Biochemist: An isoleucine sits on the helical surface of our target, a c-type cytochrome from Vibrio, offering a greasy patch among polar neighbours. These are the sequences.

Target: MNKPLLVLCMLLPTLALANPHKEIIEARQAAFQTVEENTDAIAAALRGSEIDWAALATLSAQLVEQTLLLQTAFPQGSTEDSKARTSIWENPDKFKEQLAKLDASMIQLNTAVLAQNQSGASDTIKEGLTTCKACHRSYRARR

Starting 63-residue minibinder: MKYTLEELKKIAKRLKAKGYIAGEQILYFLKYNPKLVNEPIFLAFLERVAEKVGKEEFEKLKQ

Backbone model:
């Protein structure tokens, strides 16, 4: 029976990371950037006369993927990013509702895009842009 | 409708217990957006989860 093995296992967990949330913080920053970029690109494309619906399906599918990621991207203690407001952990229900509205908007946008419904997609992207700005303001710390 | 809300809740709880982040994602989705469970893009997300888990293993989660 190797009792020293238990002592070795206790010592191994002392290998500390400088920021244990670095990956999730980078992921949520990238997700918000993708949401902003893809909503702007879709809005611009929908104002055009020749719409590449396949490209919009890709862009809107990426929006849904990123907004689903955001639902679980704010674990407790992940405040070391100076861009995140601490109030999102102090009043989590409000922020969670904003994320849920963003997610619903992106899903509805994708549905309109898959149906090639230009007017429906245009109306939904207007609401999505408003929701994106509201979520970003709640997330992003001011100087 | 491919999944009932009760089936999705059961699947999500079991995924979470197995350590899959998708379990939490589905539970969050069900809490706020239960009316969207049949949207094509959400069903596509579930299919990708099933592929990652293994389709045979995923089917066992429905029971």
């Amino acid at each position: 029976m190797n009792k020293p093995l238990l002592v070795l296992c206790m010592l191994l967990p002392t290998l500390a990371l400088a920021n244990p949330h670095k990956e999730i913080i980078e992921a949520r920053q990238a997700a918000f950037q993708t949401v902003e970029e893809n909503t702007d690109a879709i809005a611009a494309a929908l104002r055009g006369s020749e719409i590449d619906w396949a490209a919009l399906a890709t862009l809107s599918a990426q929006l849904v993927e990123q907004t689903l990621l955001l639902q679980t991207a704010f674990p407790q203690g992940s405040t070391e990013d100076s861009k995140a407001r601490t109030s999102i952990w102090e009043n989590p229900d409000k922020f969670k509702e904003q994320l849920a509205k963003l997610d619903a908007s992106m899903i509805q946008l994708n549905t309109a895009v898959l149906a090639q419904n230009q007017s429906g997609a245009s109306d939904t992207i207007k609401e999505g842009l408003t929701t994106c700005k509201a979520c970003h303001r709640s997330y992003r710390a001011r100087r | 409708m491919k999944y009932t809300l009760e089936e999705l809740k059961k699947i999500a709880k079991r995924l979470k217990a197995k350590g899959y982040i998708a379990g939490e994602q589905i539970l969050y989705f069900l809490k706020y957006n239960p009316k969207l469970v049949n949207e094509p893009i959400f069903l596509a997300f579930l299919e990708r989860v099933a592929e990652k888990v293994g389709k045979e293993e995923f089917e066992k989660l429905k029971q």

How do they meet?

Structural biologist: All structures and binding effects here come from prediction, with none measured at the bench. That isoleucine is the target's I107, touched by the binder's F29, L36, E39 and I41. The binder's second helix runs past target L68, Q71, T72, K96, E97 and A100. A loop then leads to its third helix, which lies against target V64, L68 and N110.

Biochemist: What does Y32Q+N33M do to the binder in the first round?

Structural biologist: Computed binding drops sharply, and no reliable pose remains. Y32, on the second helix, lay against target K96, E97 and A100, while loop residue N33 hydrogen-bonded to the A100 backbone. Glutamine lacks the broad ring and methionine cannot donate that side-chain bond, so either could be responsible.

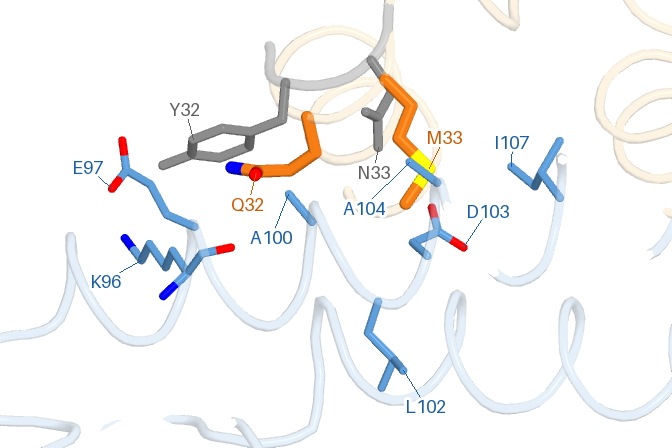
Y32Q+N33M overlaid on the earlier pose near target K96, E97 and A100, with old side chains gray, new ones orange and target residues blue. Each close-up shows one of several predicted models, with close polar atoms joined by dashes; the description keeps to bonds found in a majority of the models.

Biochemist: And Y28L, in the second helix?

Structural biologist: It is predicted to strengthen binding and becomes the running best. Tyrosine touched target Q71, T72 and K96, hydrogen-bonding to the lysine. Leucine keeps only Q71, while binder Q25 gains contact with T72. Perhaps the smaller side chain lets the helix settle more comfortably, outweighing an exposed hydrogen bond that competes with water.

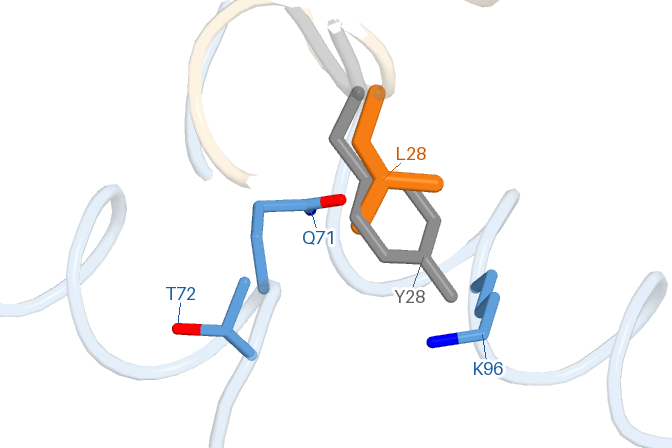
Y28L beside target Q71, T72 and K96.

Biochemist: What about E24Y+K31Q+Y32H, along that same helix?

Structural biologist: Computed binding falls steeply, leaving the binder's placement uncertain. E24 rested on target T72, K31 only grazed D93, and Y32 covered K96, E97 and A100. Histidine offers a smaller, more polar ring there, but I cannot separate its effect from the other two.

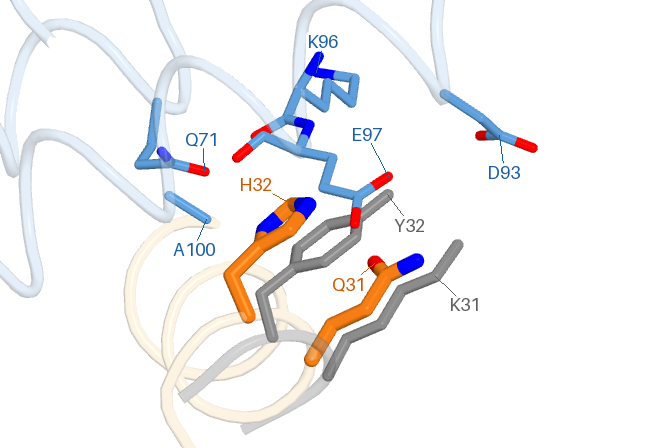
Y32H and K31Q superimposed on the earlier pose, near target D93, K96, E97 and A100.

Biochemist: How does F29H fare?

Structural biologist: Computed binding is essentially unchanged, so the running best keeps F29. From the second helix, phenylalanine packs against target L68 and I107. Histidine instead hydrogen-bonds to D103, and binder N33 picks up contact with target A104. The new interactions seem to repay the lost hydrophobic packing.

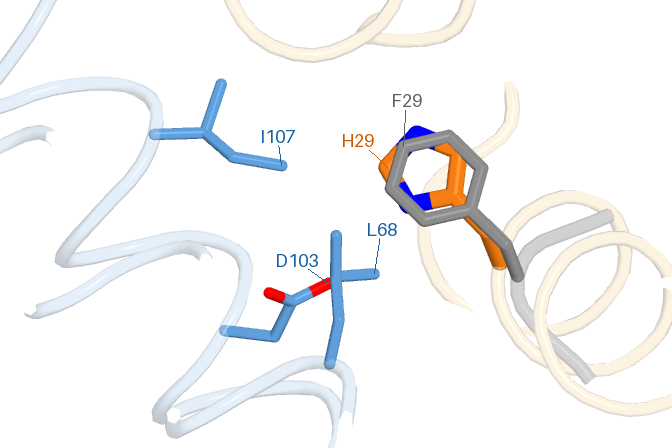
F29H with target L68, D103 and I107.

Biochemist: And I41L, near the start of the third helix?

Structural biologist: That is predicted to weaken binding severely, with no trustworthy pose. Isoleucine nestled among target A61, V64, I107 and N110. Leucine is the same size and similarly hydrophobic, but branches farther from the backbone, which suggests that this spot is particular about shape.

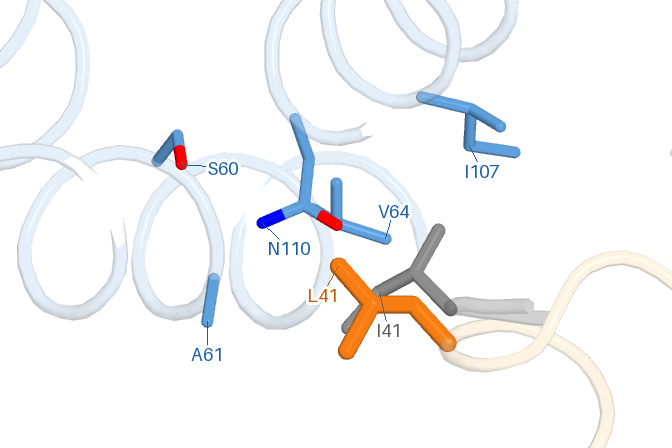
I41L among target A61, V64, I107 and N110.

Biochemist: What happens with E39I, in the loop?

Structural biologist: Computed binding goes far down, and the complex is no longer well defined. Glutamate laid its stem against target I107 and hydrogen-bonded to T111. Isoleucine could offer the packing but not the bond, and its branching may also suit the loop poorly.

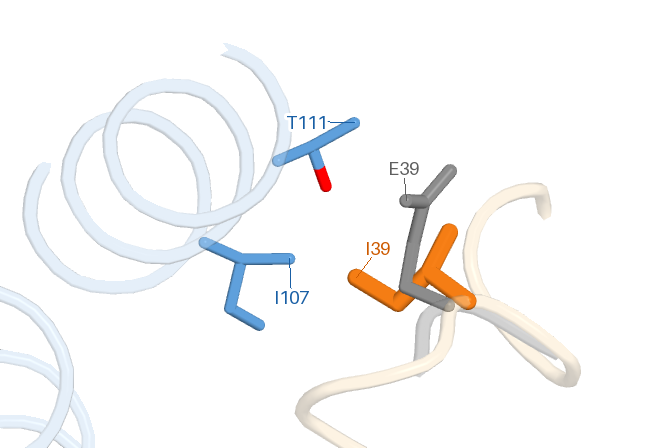
E39I placed on the earlier pose, beside target I107 and T111.

Biochemist: What comes of P40E+R48K, both in the third helix?

Structural biologist: Computed binding goes up, and both mutations join the running best. Neither original residue had a stable contact with the target. E40 now reaches target L114, while K48 makes no persistent contact. The extra packing may help, as might a change in how the helix begins, but neither mutation is tested alone.

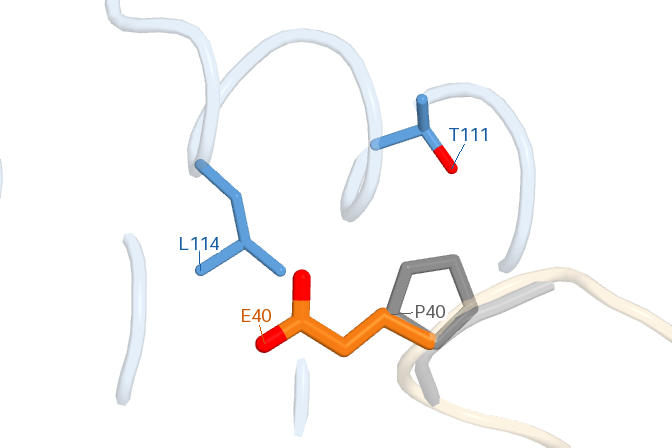
P40E near target T111 and L114.

Biochemist: How about K35D+I41P+F45H?

Structural biologist: The combination is predicted to weaken binding greatly. P41 retains target V64, I107 and N110 but loses A61. In the third helix, H45 keeps phenylalanine's contact with target L68 and adds a hydrogen bond to E65. Binder K48 also forms a salt bridge with E65, and binder Q25 a hydrogen bond to T72. Loop position 35 stays clear of the target before and after. These mostly attractive contacts do not explain the drop.

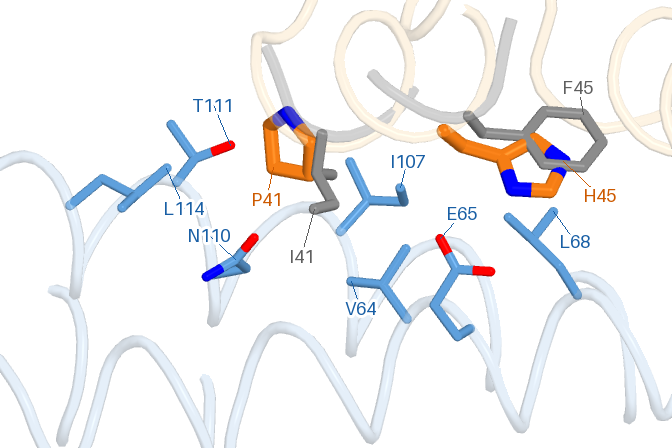
I41P and F45H with target V64, E65, L68, I107 and N110.

Biochemist: And I41P+F45H without the loop mutation?

Structural biologist: Computed binding stays level with the running best, which we keep. P41 again sits against target V64, I107 and N110, while H45 touches L68 and E65 and hydrogen-bonds to the latter. The comparison singles out K35D as costly in the previous round. Reversing that charge might disturb the loop or repel acidic target residues from a distance.

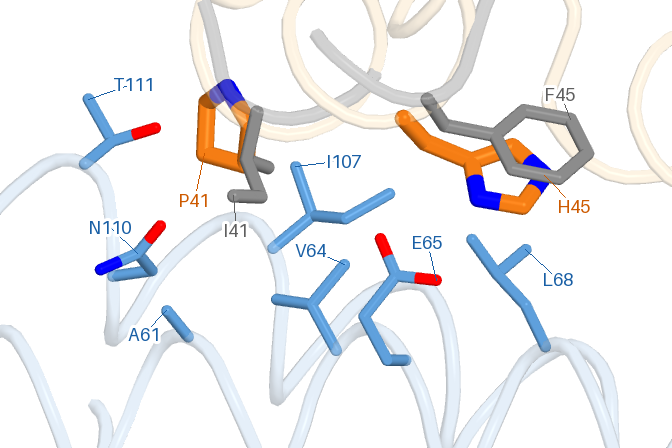
I41P and F45H near target A61, V64, E65, L68 and I107.

Biochemist: What does E24D+Q25N do?

Structural biologist: Computed binding plunges, and the docking becomes unreliable. Both second-helix residues touched target T72, and Q25 hydrogen-bonded to the backbone of L68. Each replacement keeps its functional group but is one carbon shorter. Lost reach is a plausible cause, and both new residues also favor helices less.

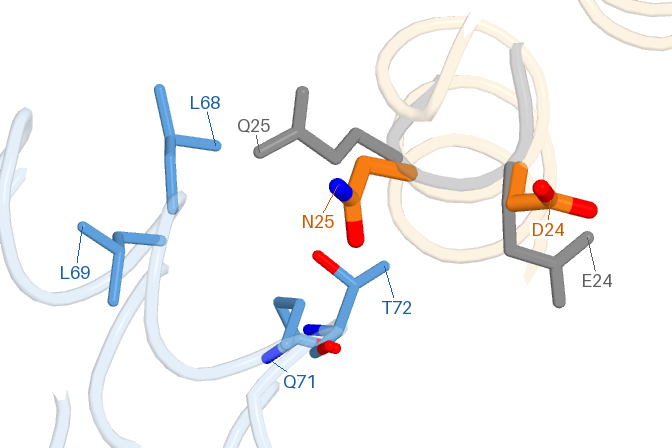
E24D+Q25N overlaid on the earlier pose, by target L68, Q71 and T72.

Biochemist: What about I41P alone?

Structural biologist: It is predicted to weaken binding. Proline, often tolerated in a helix's first turn, holds on to target V64, I107 and N110 but misses A61, presumably filling the space less fully. Since I41P+F45H breaks even, the histidine appears to compensate for it.

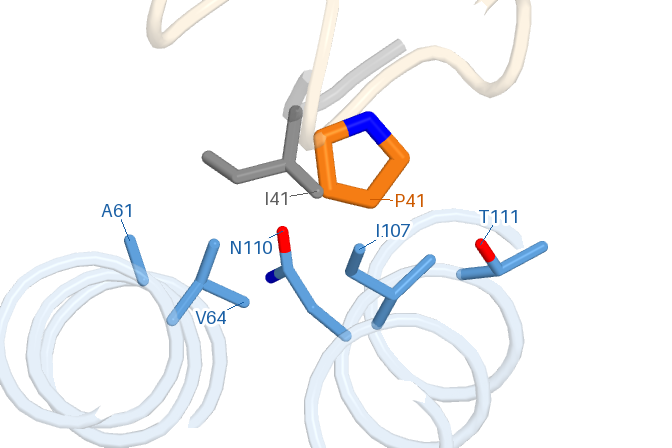
I41P among target A61, V64, I107 and N110.

Biochemist: And Y32K+I41L?

Structural biologist: Computed binding goes down heavily, with no dependable arrangement of the chains. The mutations remove the ring against target K96, E97 and A100 and reshape the side chain beside V64 and I107. I41L alone already has such an effect, so we learn little about lysine at 32.

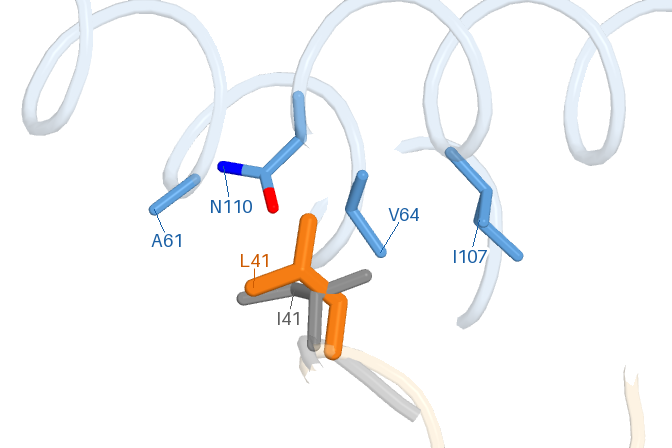
I41L superimposed on the earlier pose, near target A61, V64, I107 and N110.

Biochemist: How does I41P+F42Y+F45H turn out?

Structural biologist: It is predicted to strengthen binding, and all three mutations enter the running best. F42 had no lasting target contact, whereas Y42 packs against target L68 and I107. P41 and H45 make the contacts they made as a pair. Binder Q25 trades its hydrogen bond to the L68 backbone for packing on that residue, and binder E39 loses its bond to target T111. As the pair alone is neutral, F42Y supplies the gain in this setting. Its hydroxyl may favor a ring position that spans the two hydrophobic residues.

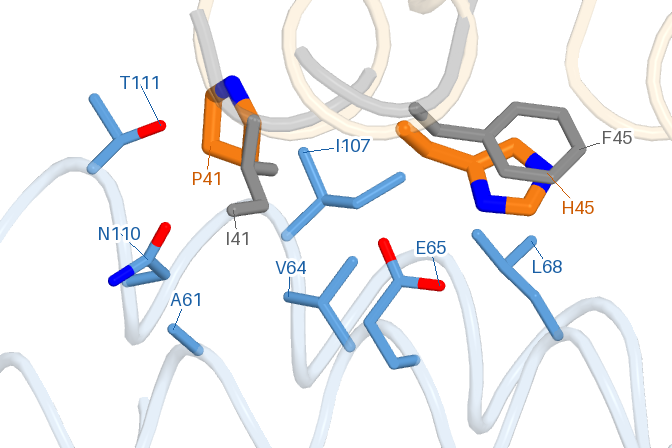
I41P and F45H with target V64, E65, L68, I107 and N110.

Biochemist: What is the effect of E24M+Y42L?

Structural biologist: Computed binding falls a long way, and the pose is uncertain. E24 lay against target T72, and Y42 spanned L68 and I107. Leucine may be too short for that span, though losing the charge at 24 could matter too.

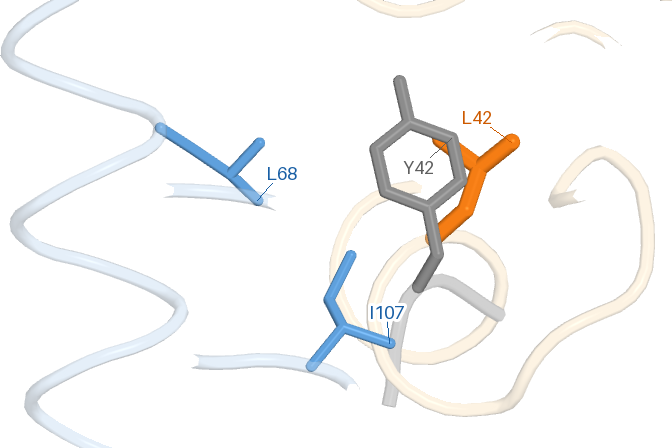
Y42L placed on the earlier pose, beside target L68 and I107.

Biochemist: And L28M+E39L+Y42F?

Structural biologist: Together they are predicted to weaken binding drastically, leaving no credible pose. L28 touched target Q71, E39 touched I107, and Y42 touched L68 and I107. The mutations put a more flexible chain at 28, remove the loop's acidic group and strip the hydroxyl from 42. The last two echo earlier rounds, but their shares are unknown.

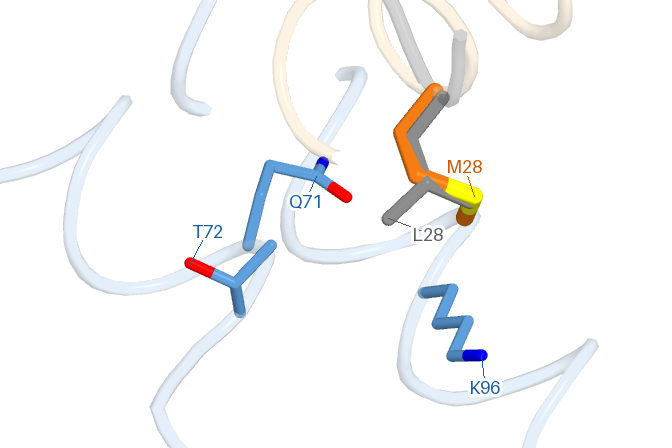
L28M overlaid on the earlier pose, near target Q71, T72 and K96.

Biochemist: What happens with Q25F+P41T?

Structural biologist: Computed binding goes sharply down, and the binder has no clear placement. Q25 rested on target L68, and P41 against V64, I107 and N110. Phenylalanine might crowd the first spot, while threonine brings a hydroxyl into the largely hydrophobic second one. Either could account for it.

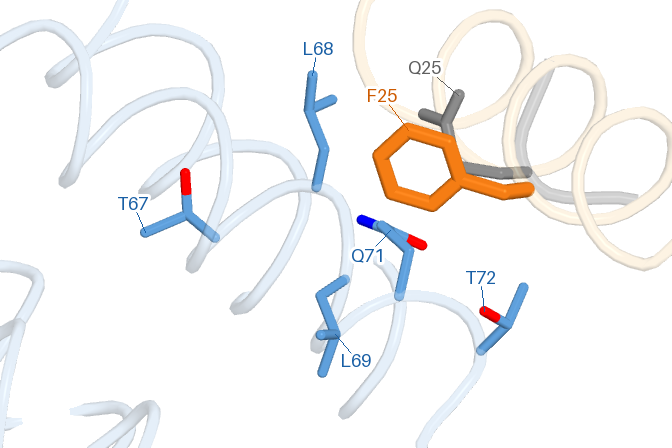
Q25F superimposed on the earlier pose, by target L68, Q71 and T72.

Biochemist: How about Y32D+Y42I+H45K?

Structural biologist: A large loss of binding is predicted, again without a reliable complex. Three rings disappear together: Y32 from target K96, E97 and A100, Y42 from L68 and I107, and H45 from E65 and L68. Aspartate near E97 could be repelled, and even if lysine pairs with E65, it may not replace the packing. No single cause stands out.

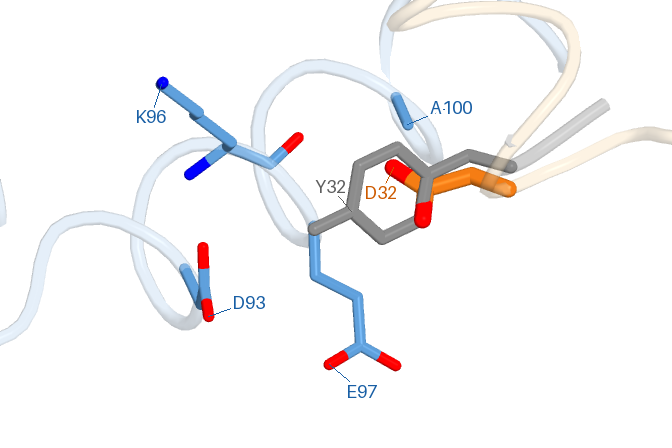
Y32D placed on the earlier pose, near target D93, K96, E97 and A100.

Biochemist: And L28I+K48F?

Structural biologist: Computed binding drops steeply, and the pose cannot be trusted. L28 contacted target Q71, while K48 only brushed E65. Isoleucine branches closer to the helix backbone, and phenylalanine removes a positive charge near an acidic residue. Both are plausible costs that this pair cannot distinguish.

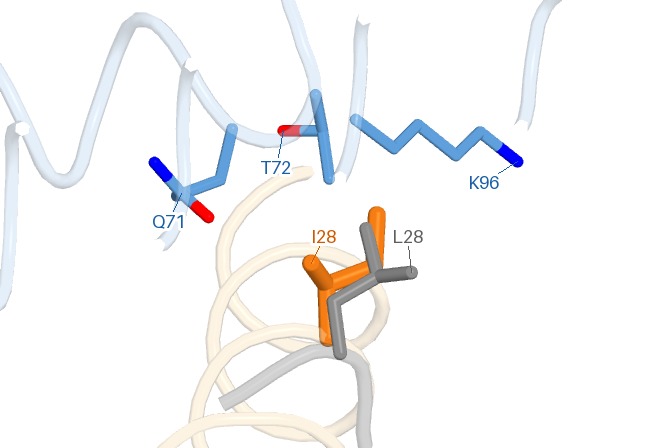
L28I beside target Q71, T72 and K96.

Biochemist: What does E24T do?

Structural biologist: It is predicted to weaken binding greatly. Threonine still touches target T72, as glutamate did, but binder Q25 loses target L68 and binder P41 loses V64. A short, branched residue in the second helix may shift the way the whole binder sits, loosening distant contacts.

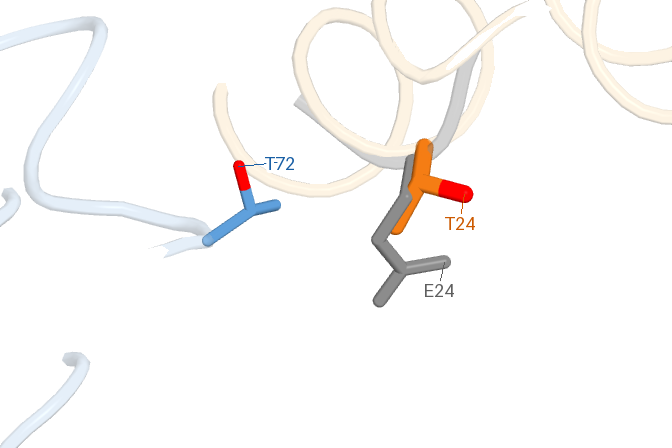
E24T next to target T72.

Biochemist: Which design comes out best overall?

Structural biologist: The one carrying Y28L+P40E+I41P+F42Y+F45H+R48K. Its computed binding is far stronger than the starting design's, and its interface is predicted with confidence.

Final design: MKYTLEELKKIAKRLKAKGYIAGEQILLFLKYNPKLVNEEPYLAHLEKVAEKVGKEEFEKLKQ

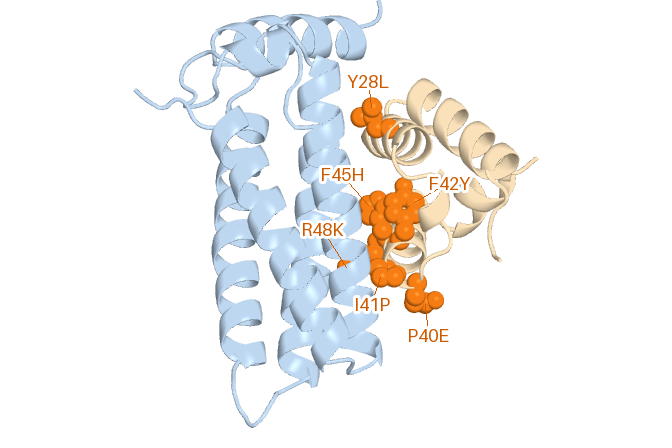
The final complex, with the target pale blue, the binder pale orange and side chains that differ from the start as orange spheres.

Biochemist: So what does this target want from a binder?

Structural biologist: The predictions favor covering its hydrophobic L68 and I107 with well-fitted side chains. Binder F29 and Y42 each touch both, although histidine is tolerated at 29 in an earlier design. Position 41 needs a compact, nonpolar fit against target V64, I107 and N110: isoleucine, or proline supported by H45 and Y42. Histidine at 45 suits the boundary between target L68 and E65, offering both packing and a hydrogen bond.

Along the second helix, the predictions favor leucine over tyrosine at 28, facing target Q71, and keep I21 and E24 against T72 and Q25 against L68. Y32 covers target K96, E97 and A100, with binder N33 bonded to the A100 backbone, though those two, like Q25, are only changed in combinations. In the loop, binder L36 meets target A104, and glutamate is preferred at 39, beside I107.

The changes to avoid are leucine at 41, proline there on its own, isoleucine at 39, threonine at 24 and, at least alongside P41 and H45, aspartate at 35. Here even a conservative swap can lower predicted binding, and extra hydrogen bonds do not guarantee a gain.